# Substitutions in an antibody Fv modelled against an MqsR family toxin

Target, a type II toxin-antitoxin system MqsR family toxin from Thermodesulfobacteriota: MSTIGYMVMVKDKPHYSLGKVRMLAKQENGCRITMRARETARNDFGWGVGEIKRAISKLQQSDFHKSNYKFNNPKIHVDYYKAENLIGEKVYTHFRIEDGVLIIDSFKEI

Starting Fv: VH: EVQLQESGPSLVKPSQTLSLTCSVTGDSITNNFWSWIRKFPGNKLEYMGYITDSGRAYYHPSLKSRISITRDTSKNQYYLQLNSVTTEDTATYYCARYGLDYWGQGTSVTVSS VL: DIVLTQSPATLSVTPGDSVSLSCRASQSVSKRLHWYQQKSHESPRLLIKYASELQSGIPSRFSGSGSGTDFTLSINSVETEDFGMYFCQQRKGGLWTFGGGTKLEIK

Here is the predicted structure of the unmutated complex.
Amino acid sequence: MSTIGYMVMVKDKPHYSLGKVRMLAKQENGCRITMRARETARNDFGWGVGEIKRAISKLQQSDFHKSNYKFNNPKIHVDYYKAENLIGEKVYTHFRIEDGVLIIDSFKEI
Amino acid sequence: EVQLQESGPSLVKPSQTLSLTCSVTGDSITNNFWSWIRKFPGNKLEYMGYITDSGRAYYHPSLKSRISITRDTSKNQYYLQLNSVTTEDTATYYCARYGLDYWGQGTSVTVSS
Amino acid sequence: DIVLTQSPATLSVTPGDSVSLSCRASQSVSKRLHWYQQKSHESPRLLIKYASELQSGIPSRFSGSGSGTDFTLSINSVETEDFGMYFCQQRKGGLWTFGGGTKLEIK
């Protein structure tokens, strides 16, 4: 059985617990931030890796937007957040966990 | 409600170190980033820098060689040190939450012989 | 540094007048431009964030507009409590700067 394109499953609950996300953000080798996310965080907020990780650790359930599958791998979920006041900033971010590593793919102004 | 209060000397001699304390109530300083701002005579505002909840600080490039921002989480306070002051450092100093939505009342500091 | 130029330097008005204050940036700051009020012997107070968003607790007679390099703070029907200094501030990237201010005074 085959469908045209990926089946989109939008969830109204996070796939990853924020407790696990916070734990991985604190671990020295638990978090990776893509070059694109680092560049946009610097350009928008003046934030480096340290600020990004601290902001991720401050996310609340109310900031959750949606969860969906990764484009080329339906076994990997991506959680999307839109935070209206994250350390005084409006932040859009999305991330996934692969092989026990938190991967922040996007971190930018809403 | 978050409240901030600056404290420290109102008069400092040239070449000395200016040291100020910001006492924060209504929230833990580990829940946000925290800033120092100053206003010079003539109404010029300057953003001096901030400290993160982990204790790492970031500074305006023009101050980087003379400024230190530190904290004490057990006292819920953060601090400004400005070394080698001159009369050009005469200003009203404010502490504020990073988003600049809550400010202290300000403390006037004069640098004079 | 991104330079913010506010005009006019002083604006003299009668209560009930509607006014506009200008802030121009030397390069684009997108919508990352914020407005503050400072009355005599008080700390700055955040009025408008992100060019146009009214901060909680600020009267609706205040509004902001603009994007990029040209920004406006408007006060519809000035009240006696509104007299004082107004500053714009940009937060594009890590080097934040303030404008020189506009003094709003009674005519």
């Amino acid at each position: 059985m085959s469908t045209i394109g990926y089946m989109v499953m939008v969830k109204d609950k996070p796939h990853y617990s924020l407790g696990k996300v916070r734990m991985l953000a604190k671990q020295e080798n638990g978090c990776r931030i893509t070059m694109r996310a680092r560049e946009t965080a610097r350009n928008d907020f003046g934030w480096g890796v340290g600020e990004i990780k601290r902001a991720i650790s401050k996310l609340q359930q109310s900031d959750f937007h949606k969860s969906n599958y990764k484009f080329n791998n339906p076994k990997i979920h991506v959680d999307y957040y839109k935070a209206e006041n994250l350390i005084g900033e409006k932040v859009y971010t999305h991330f996934r966990i692969e092989d026990g590593v938190l991967i922040i793919d996007s971190f930018k102004e809403i | 409600e978050v409240q901030l209060q600056e404290s420290g000397p109102s008069l400092v001699k040239p070449s000395q170190t200016l040291s100020l304390t910001c006492s924060v109530t209504g929230d833990s300083i580990t829940n946000n980033f925290w800033s120092w701002i100053r206003k010079f005579p003539g109404n010029k505002l300057e953003y001096m820098g901030y400290i993160t909840d982990s204790g790492r600080a970031y500074y305006h490039p023009s101050l980087k060689s003379r400024i230190s921002i530190t904290r004490d989480t057990s006292k819920n306070q953060y601090y400004l040190q400005l070394n080698s002051v001159t009369t050009e450092d005469t200003a009203t100093y404010y502490c504020a939450r990073y988003g600049l939505d809550y400010w202290g009342q300000g403390t006037s500091v004069t640098v004079s012989s | 540094d991104i330079v913010l130029t506010q005009s006019p330097a002083t604006l003299s008005v009668t209560p009930g007048d509607s006014v506009s204050l200008s802030c121009r940036a030397s390069q684009s700051v997108s919508k990352r431009l914020h407005w503050y009020q400072q009355k005599s012997h008080e700390s700055p107070r955040l009025l408008i964030k992100y060019a146009s968003e009214l901060q909680s607790g600020i009267p609706s007679r205040f509004s902001g507009s603009g994007s990029g390099t040209d920004f406006t703070l408007s006060i519809n029907s000035v009240e006696t409590e509104d007299f004082g200094m107004y500053f714009c501030q940009q937060r594009k990237g890590g080097l934040w700067t303030f404008g020189g201010g506009t003094k709003l005074e009674i005519k």

The site comprised helical residues (Arg42 to Phe45, Gly50, Glu51, Arg54, Lys58), loop residues (Gly46, Trp47, Ile87 to Lys90) and Glu109 on a strand. Binder residues carry the prefix H: (heavy chain) or L: (light chain), and target residues have none. Numbering is sequential along each chain. All structures, and every gain, loss or neutral effect, were computed rather than measured.

## Mutant 1

The starting design, the first running best, received H:phenylalanine 33 to leucine and L:glycine 93 to isoleucine. The CDR-H1 ring had rested against Trp47, Glu51 and Ile87, while the CDR-L3 glycine made main-chain hydrogen bonds with Asn43 and Asp44. The mutant was a much poorer predicted binder and could not be placed reliably. Lost aromatic packing, crowding at the glycine, or both may have been responsible.

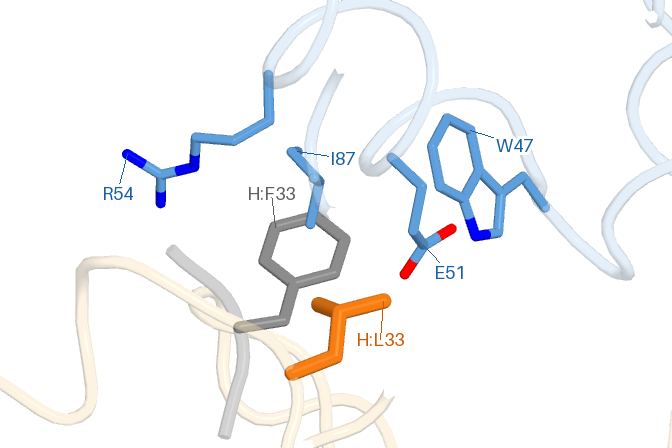
H:Phe33 to leucine beside Trp47, Glu51, Arg54 and Ile87, with the old side chain gray, the new one orange and target residues blue. Dashes in these pictures mark polar contacts in a single prediction; the discussion ignores those that don't recur across predictions.

## Mutant 2

The substitutions were H:aspartate 53 to glutamine, L:arginine 32 to histidine and L:tyrosine 50 to lysine. H:Asp53 had formed salt bridges with Arg54 and Lys58, and L:Arg32 with Glu89 and Glu109. L:Tyr50 had hydrogen-bonded to Glu89 and the Lys90 backbone. The modelled interface deteriorated sharply, leaving no trustworthy pose. Removing two complementary charges and putting a lysine near Lys90 probably spoiled the electrostatic match.

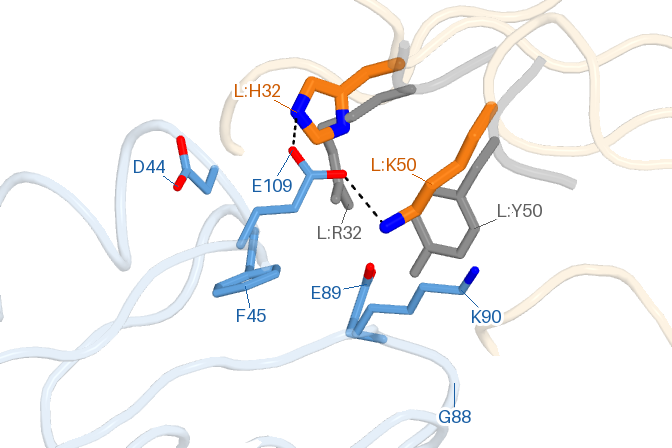
L:Arg32 to histidine and L:Tyr50 to lysine, with Asp44, Phe45, Glu89, Lys90 and Glu109.

## Mutant 3

H:threonine 52 to aspartate was paired with L:glycine 94 to glutamate. The threonine had grazed Glu51, and the glycine Phe45 and Gly46. This mutant came out behind in the prediction, with an uncertain binding mode. A carboxylate next to Glu51 may have been repelled, although the glutamate could also have contributed.

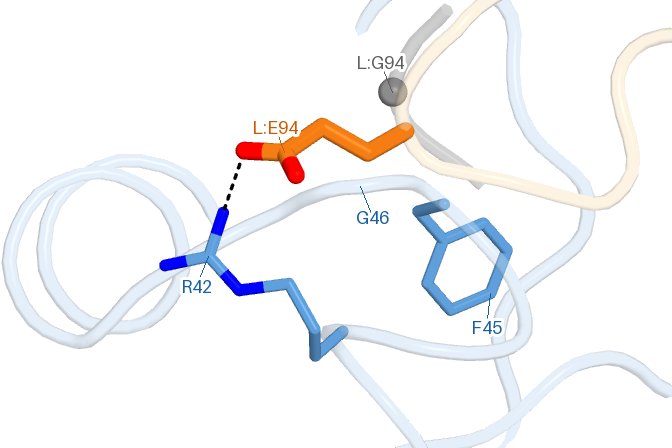
L:Gly94 to glutamate near Arg42, Phe45 and Gly46.

## Mutant 4

Three residues without lasting target contacts were changed: H:tyrosine 58 to asparagine, L:glutamine 55 to histidine and L:leucine 95 to proline. Predicted binding was essentially unchanged, and the running best stood. H:Asn58 only brushed Glu51. New bonds from H:Arg56 to Glu51 and H:Tyr98 to Glu89 may have offset the loss of the L:Gly93 main-chain bonds.

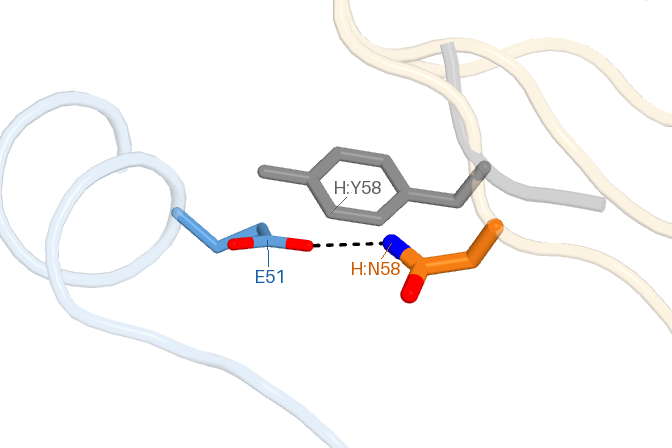
H:Tyr58 to asparagine near Glu51.

## Mutant 5

L:glycine 93 to leucine and L:glycine 94 to leucine altered the part of CDR-L3 lying along Asn43 to Gly46. The mutant fell far behind in the prediction and had no dependable pose. The loop may need glycine's small size or backbone freedom to approach so closely.

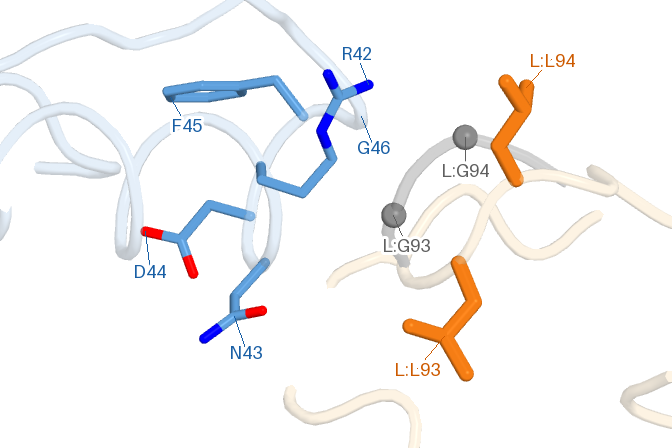
L:Gly93 and L:Gly94 to leucine, overlaid on the earlier design's pose beside Arg42 to Gly46.

## Mutant 6

H:tyrosine 58 to leucine and L:glutamine 55 to glutamate replaced residues that had not consistently reached the target. The result was a better predicted binder and became the running best. H:Leu58 lightly touched Gly46 and Glu51, while L:Glu55 made no stable contact. The benefit seemed indirect, since salt bridges appeared from H:Arg56 to Glu51 and from L:Arg91 to Glu89.

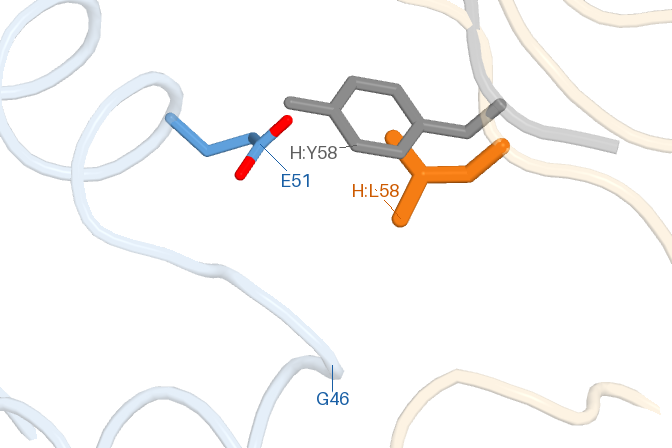
H:Tyr58 to leucine near Gly46 and Glu51.

## Mutant 7

This mutant combined H:asparagine 31 to leucine, at a marginal contact with Lys58, and L:glutamate 53 to aspartate, at a salt bridge with Lys90. The modelled interface deteriorated. H:Leu31 bonded to Lys58 through its backbone and L:Asp53 kept the bridge, but L:Arg91 lost Glu89. The shorter acid may have shifted the light chain against that target loop.

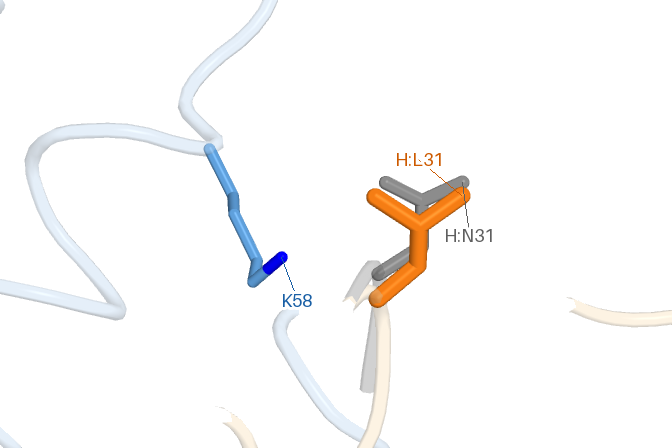
H:Asn31 to leucine beside Lys58.

## Mutant 8

L:glutamate 53 to glutamine neutralized the partner of Lys90, and L:glycine 93 to isoleucine added a branched side chain by Asn43 and Asp44. Predicted binding was much poorer, and no pose was convincing. The isoleucine, shared with mutant 1, was a likely cause, though the missing charge could also have mattered.

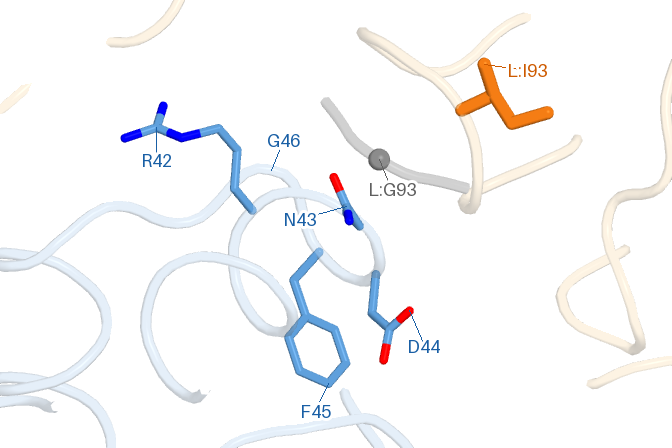
L:Gly93 to isoleucine, superimposed on the earlier design's pose beside Arg42 to Gly46.

## Mutant 9

The substitutions were L:arginine 32 to tyrosine and L:arginine 91 to glutamate. Both arginines had paired with Glu89. L:Arg32 also reached Asp44, Phe45 and Glu109, and L:Arg91 the Gly88 backbone. The mutant came out far behind in the prediction, its placement unresolved. This acidic patch probably suited neither the loss of two positive charges nor an added negative one.

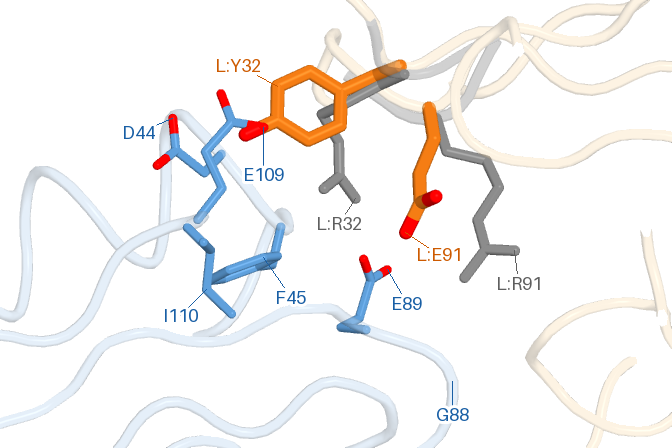
L:Arg32 to tyrosine and L:Arg91 to glutamate, laid onto the earlier design's pose near Asp44, Phe45, Gly88, Glu89 and Glu109.

## Mutant 10

H:asparagine 32 to valine accompanied L:glutamate 53 to tyrosine and L:lysine 92 to tyrosine. The asparagine had skimmed Ile87, while the glutamate and lysine had paired with Lys90 and Asp44, respectively. The modelled interface deteriorated greatly and could not be defined with confidence. Neutral rings presumably could not replace the two salt bridges.

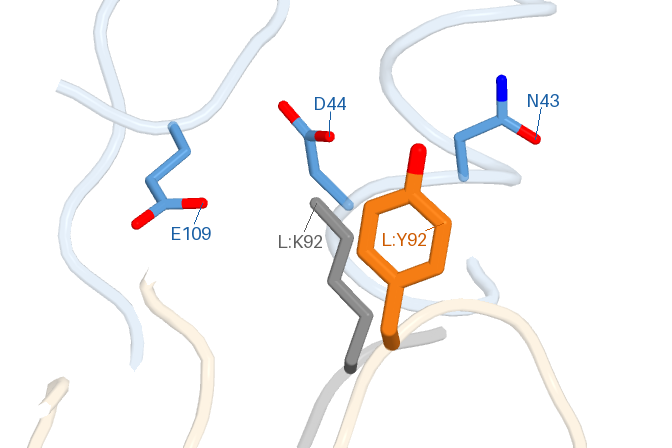
L:Lys92 to tyrosine near Asn43, Asp44 and Glu109.

## Mutant 11

H:aspartate 53 to serine was made with L:tryptophan 96 to lysine. The aspartate had lain against Arg54 and paired with Lys58, whereas the tryptophan scarcely reached Glu89. The mutant came out ahead in the prediction and became the running best. H:Ser53 hydrogen-bonded to Arg54, and L:Lys96 to the Phe45 backbone. Further bonds linked H:Asn31 to Lys58, H:Arg56 to the Gly46 backbone and H:Tyr98 to Glu89. This wider network may have outweighed the lost salt bridge.

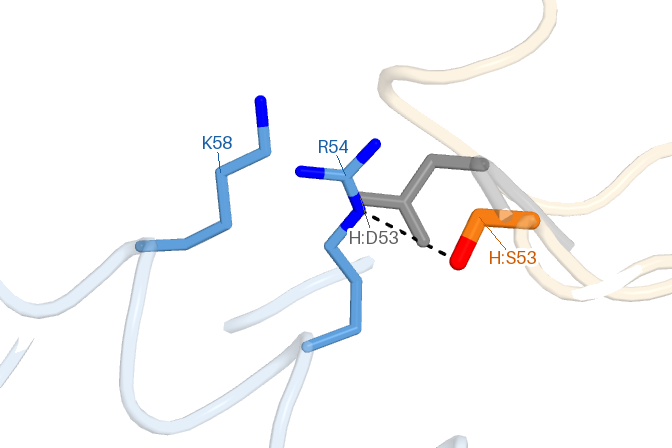
H:Asp53 to serine beside Arg54 and Lys58.

## Mutant 12

H:asparagine 31 to serine and H:arginine 56 to serine shortened the partner of Lys58 and the partner of Gly46 and Glu51. This was a poorer predicted binder. H:Ser31 only grazed Lys58, H:Ser56 held no contact, and H:Ser53 lost its bond to Arg54. The new serines were probably too short to sustain the network.

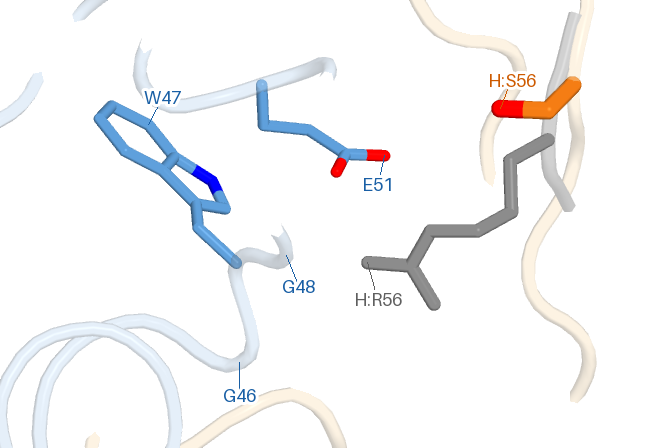
H:Arg56 to serine near Gly46, Trp47, Gly48 and Glu51.

## Mutant 13

The substitutions were H:threonine 52 to phenylalanine, H:serine 53 to aspartate and L:lysine 31 to glutamate. The threonine had hydrogen-bonded to Glu51 and the serine to Arg54, while the lysine had no regular partner. The modelled interface improved, and all three were carried forward.

H:Phe52 covered Gly50 and Glu51, H:Asp53 barely reached Arg54, and L:Glu31 stayed clear. H:Asn32 now packed against Ile87, H:Phe33 met Arg54 and H:Tyr50 bonded to Glu51, although H:Arg56 lost both bonds and H:Tyr98 its bond to Glu89. Glycine leaves a helix surface open to a flat ring, which may explain the gain, but the phenylalanine was not tested alone.

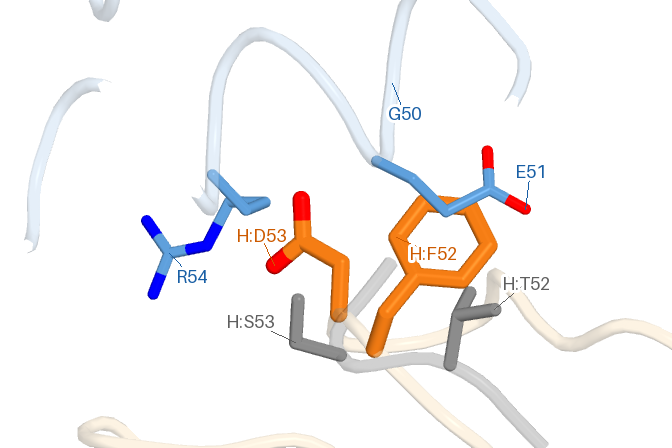
H:Thr52 to phenylalanine and H:Ser53 to aspartate, with Gly50, Glu51 and Arg54.

## Mutant 14

L:glutamate 53 to leucine, L:glycine 93 to phenylalanine and L:glycine 94 to alanine changed the partner of Lys90 and the glycines along Asn43 to Gly46. The mutant was a far poorer predicted binder. L:Leu53 merely brushed Glu84, neither new CDR-L3 residue held the target, and H:Tyr50 left Glu51. Two light-chain anchors seemed to have failed together, despite new heavy-chain salt bridges.

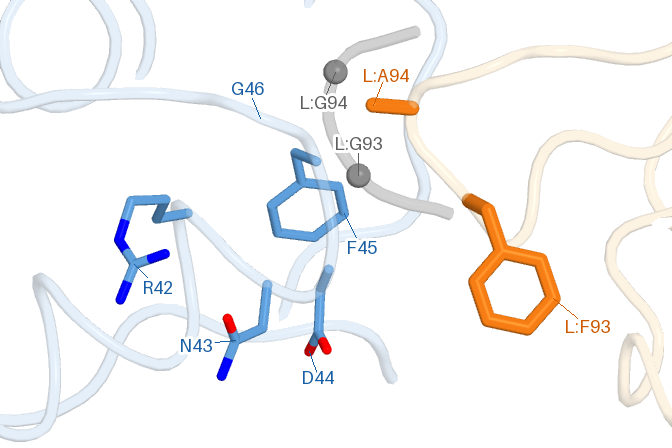
L:Gly93 to phenylalanine and L:Gly94 to alanine near Arg42 to Gly46.

## Mutant 15

H:asparagine 31 to serine, H:phenylalanine 52 to threonine and H:arginine 56 to serine removed a bond to Lys58, the ring over Gly50 and Glu51, and a faint contact with Gly50. The modelled interface deteriorated markedly. H:Ser31 and H:Thr52 made only glancing contacts, and H:Ser56 no lasting one. The same serines had cost less in mutant 12, suggesting that the ring mattered, although the backgrounds differed.

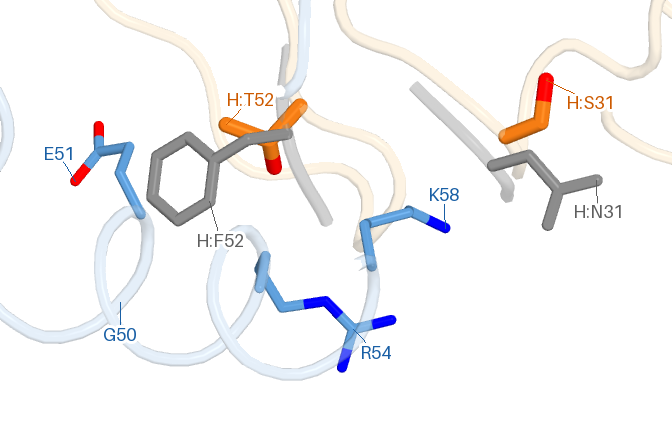
H:Phe52 to threonine and H:Asn31 to serine, with Gly50, Glu51, Arg54 and Lys58.

## Mutant 16

H:asparagine 31 to glutamine lengthened the partner of Lys58. H:tyrosine 98 to asparagine replaced a CDR-H3 ring that hydrogen-bonded to Trp47 and nestled against Trp47, Ile87 and Glu89. The mutant came out far behind in the prediction. H:Gln31 still bonded to Lys58, but H:Asn98 made only a hydrogen bond to the Ile87 backbone. Lost aromatic packing was the likelier cause.

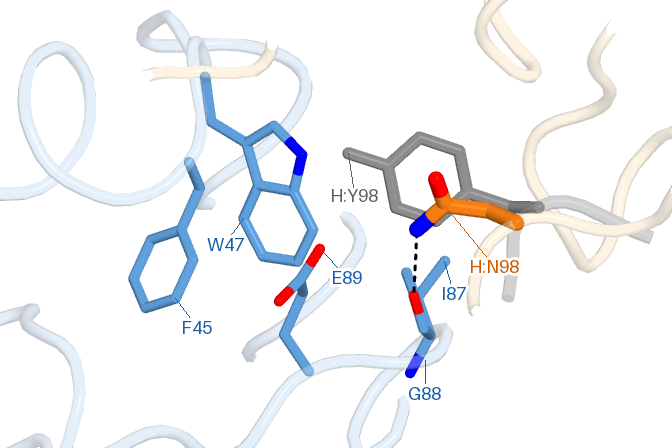
H:Tyr98 to asparagine among Phe45, Trp47, Ile87, Gly88 and Glu89.

## Mutant 17

H:glycine 99 to asparagine and L:glycine 94 to aspartate added side chains at light contacts with Gly88 and with Phase-adjacent loop residue Gly46, respectively; L:Gly94 had also grazed Phe45. The result was a poorer predicted binder. H:Asn99 pressed against Gly88 and L:Asp94 skimmed Gly46, while CDR-H1 lost contacts with Arg54, Lys58 and Ile87. The added bulk may have displaced the Fv.

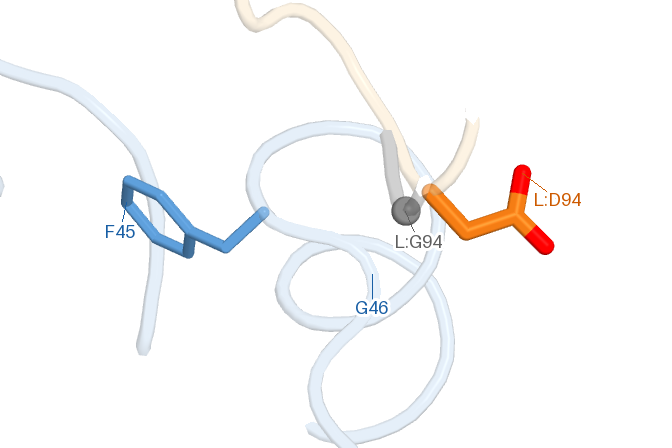
L:Gly94 to aspartate near Phe45 and Gly46.

## Mutant 18

H:phenylalanine 52 to serine removed the ring from Gly50 and Glu51, and L:serine 30 to arginine enlarged a residue bordering Glu109. The modelled interface deteriorated substantially. H:Ser52 hydrogen-bonded to Glu51, L:Arg30 just touched Ile110, and H:Asn32 no longer packed against Ile87. As in mutant 15, a small hydroxyl side chain apparently could not replace the ring.

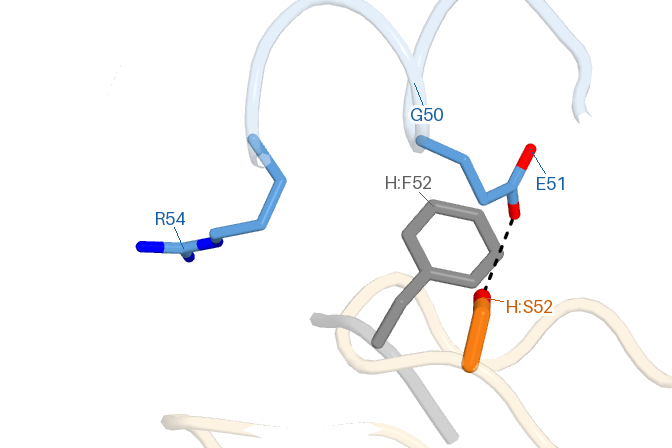
H:Phe52 to serine beside Gly50, Glu51 and Arg54.

## Final design and target preferences

Mutant 13 was the best overall, a far better predicted binder than the start, with a confidently modelled interface. It carried H:Phe52, H:Leu58, L:Glu31, L:Glu55 and L:Lys96, and H:Asp53 had been restored.

Final Fv: VH: EVQLQESGPSLVKPSQTLSLTCSVTGDSITNNFWSWIRKFPGNKLEYMGYIFDSGRALYHPSLKSRISITRDTSKNQYYLQLNSVTTEDTATYYCARYGLDYWGQGTSVTVSS VL: DIVLTQSPATLSVTPGDSVSLSCRASQSVSERLHWYQQKSHESPRLLIKYASELESGIPSRFSGSGSGTDFTLSINSVETEDFGMYFCQQRKGGLKTFGGGTKLEIK

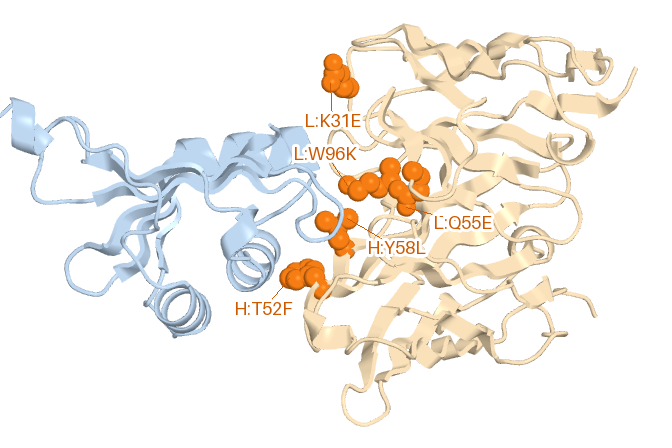
The final complex, with the target pale blue, the binder pale orange and side chains differing from the start as orange spheres.

Because substitutions were always combined, single-position preferences remained inferences. The predictions favored aromatic heavy-chain residues: H:Phe33 and H:Tyr98 against Trp47 and Ile87, and H:Phe52 over Gly50 and Glu51, with H:Tyr50 bonding to Glu51. H:Asn31 offered Lys58 a polar partner, and either aspartate or serine served at H:53.

On the light chain, they favored positive L:Arg32, L:Arg91 and L:Lys92 facing Asp44, Glu89 and Glu109, together with L:Lys96 at the Phe45 backbone. Lys90 was best met by L:Glu53 and L:Tyr50, and the stretch from Asn43 to Gly46 by glycines at L:93 and L:94.

The predictions argued against adding side chains to those glycines, shrinking the heavy-chain rings, removing the light chain's paired charges, or placing acids against Glu51 or Glu89. Extra salt bridges elsewhere did not make up for lost packing.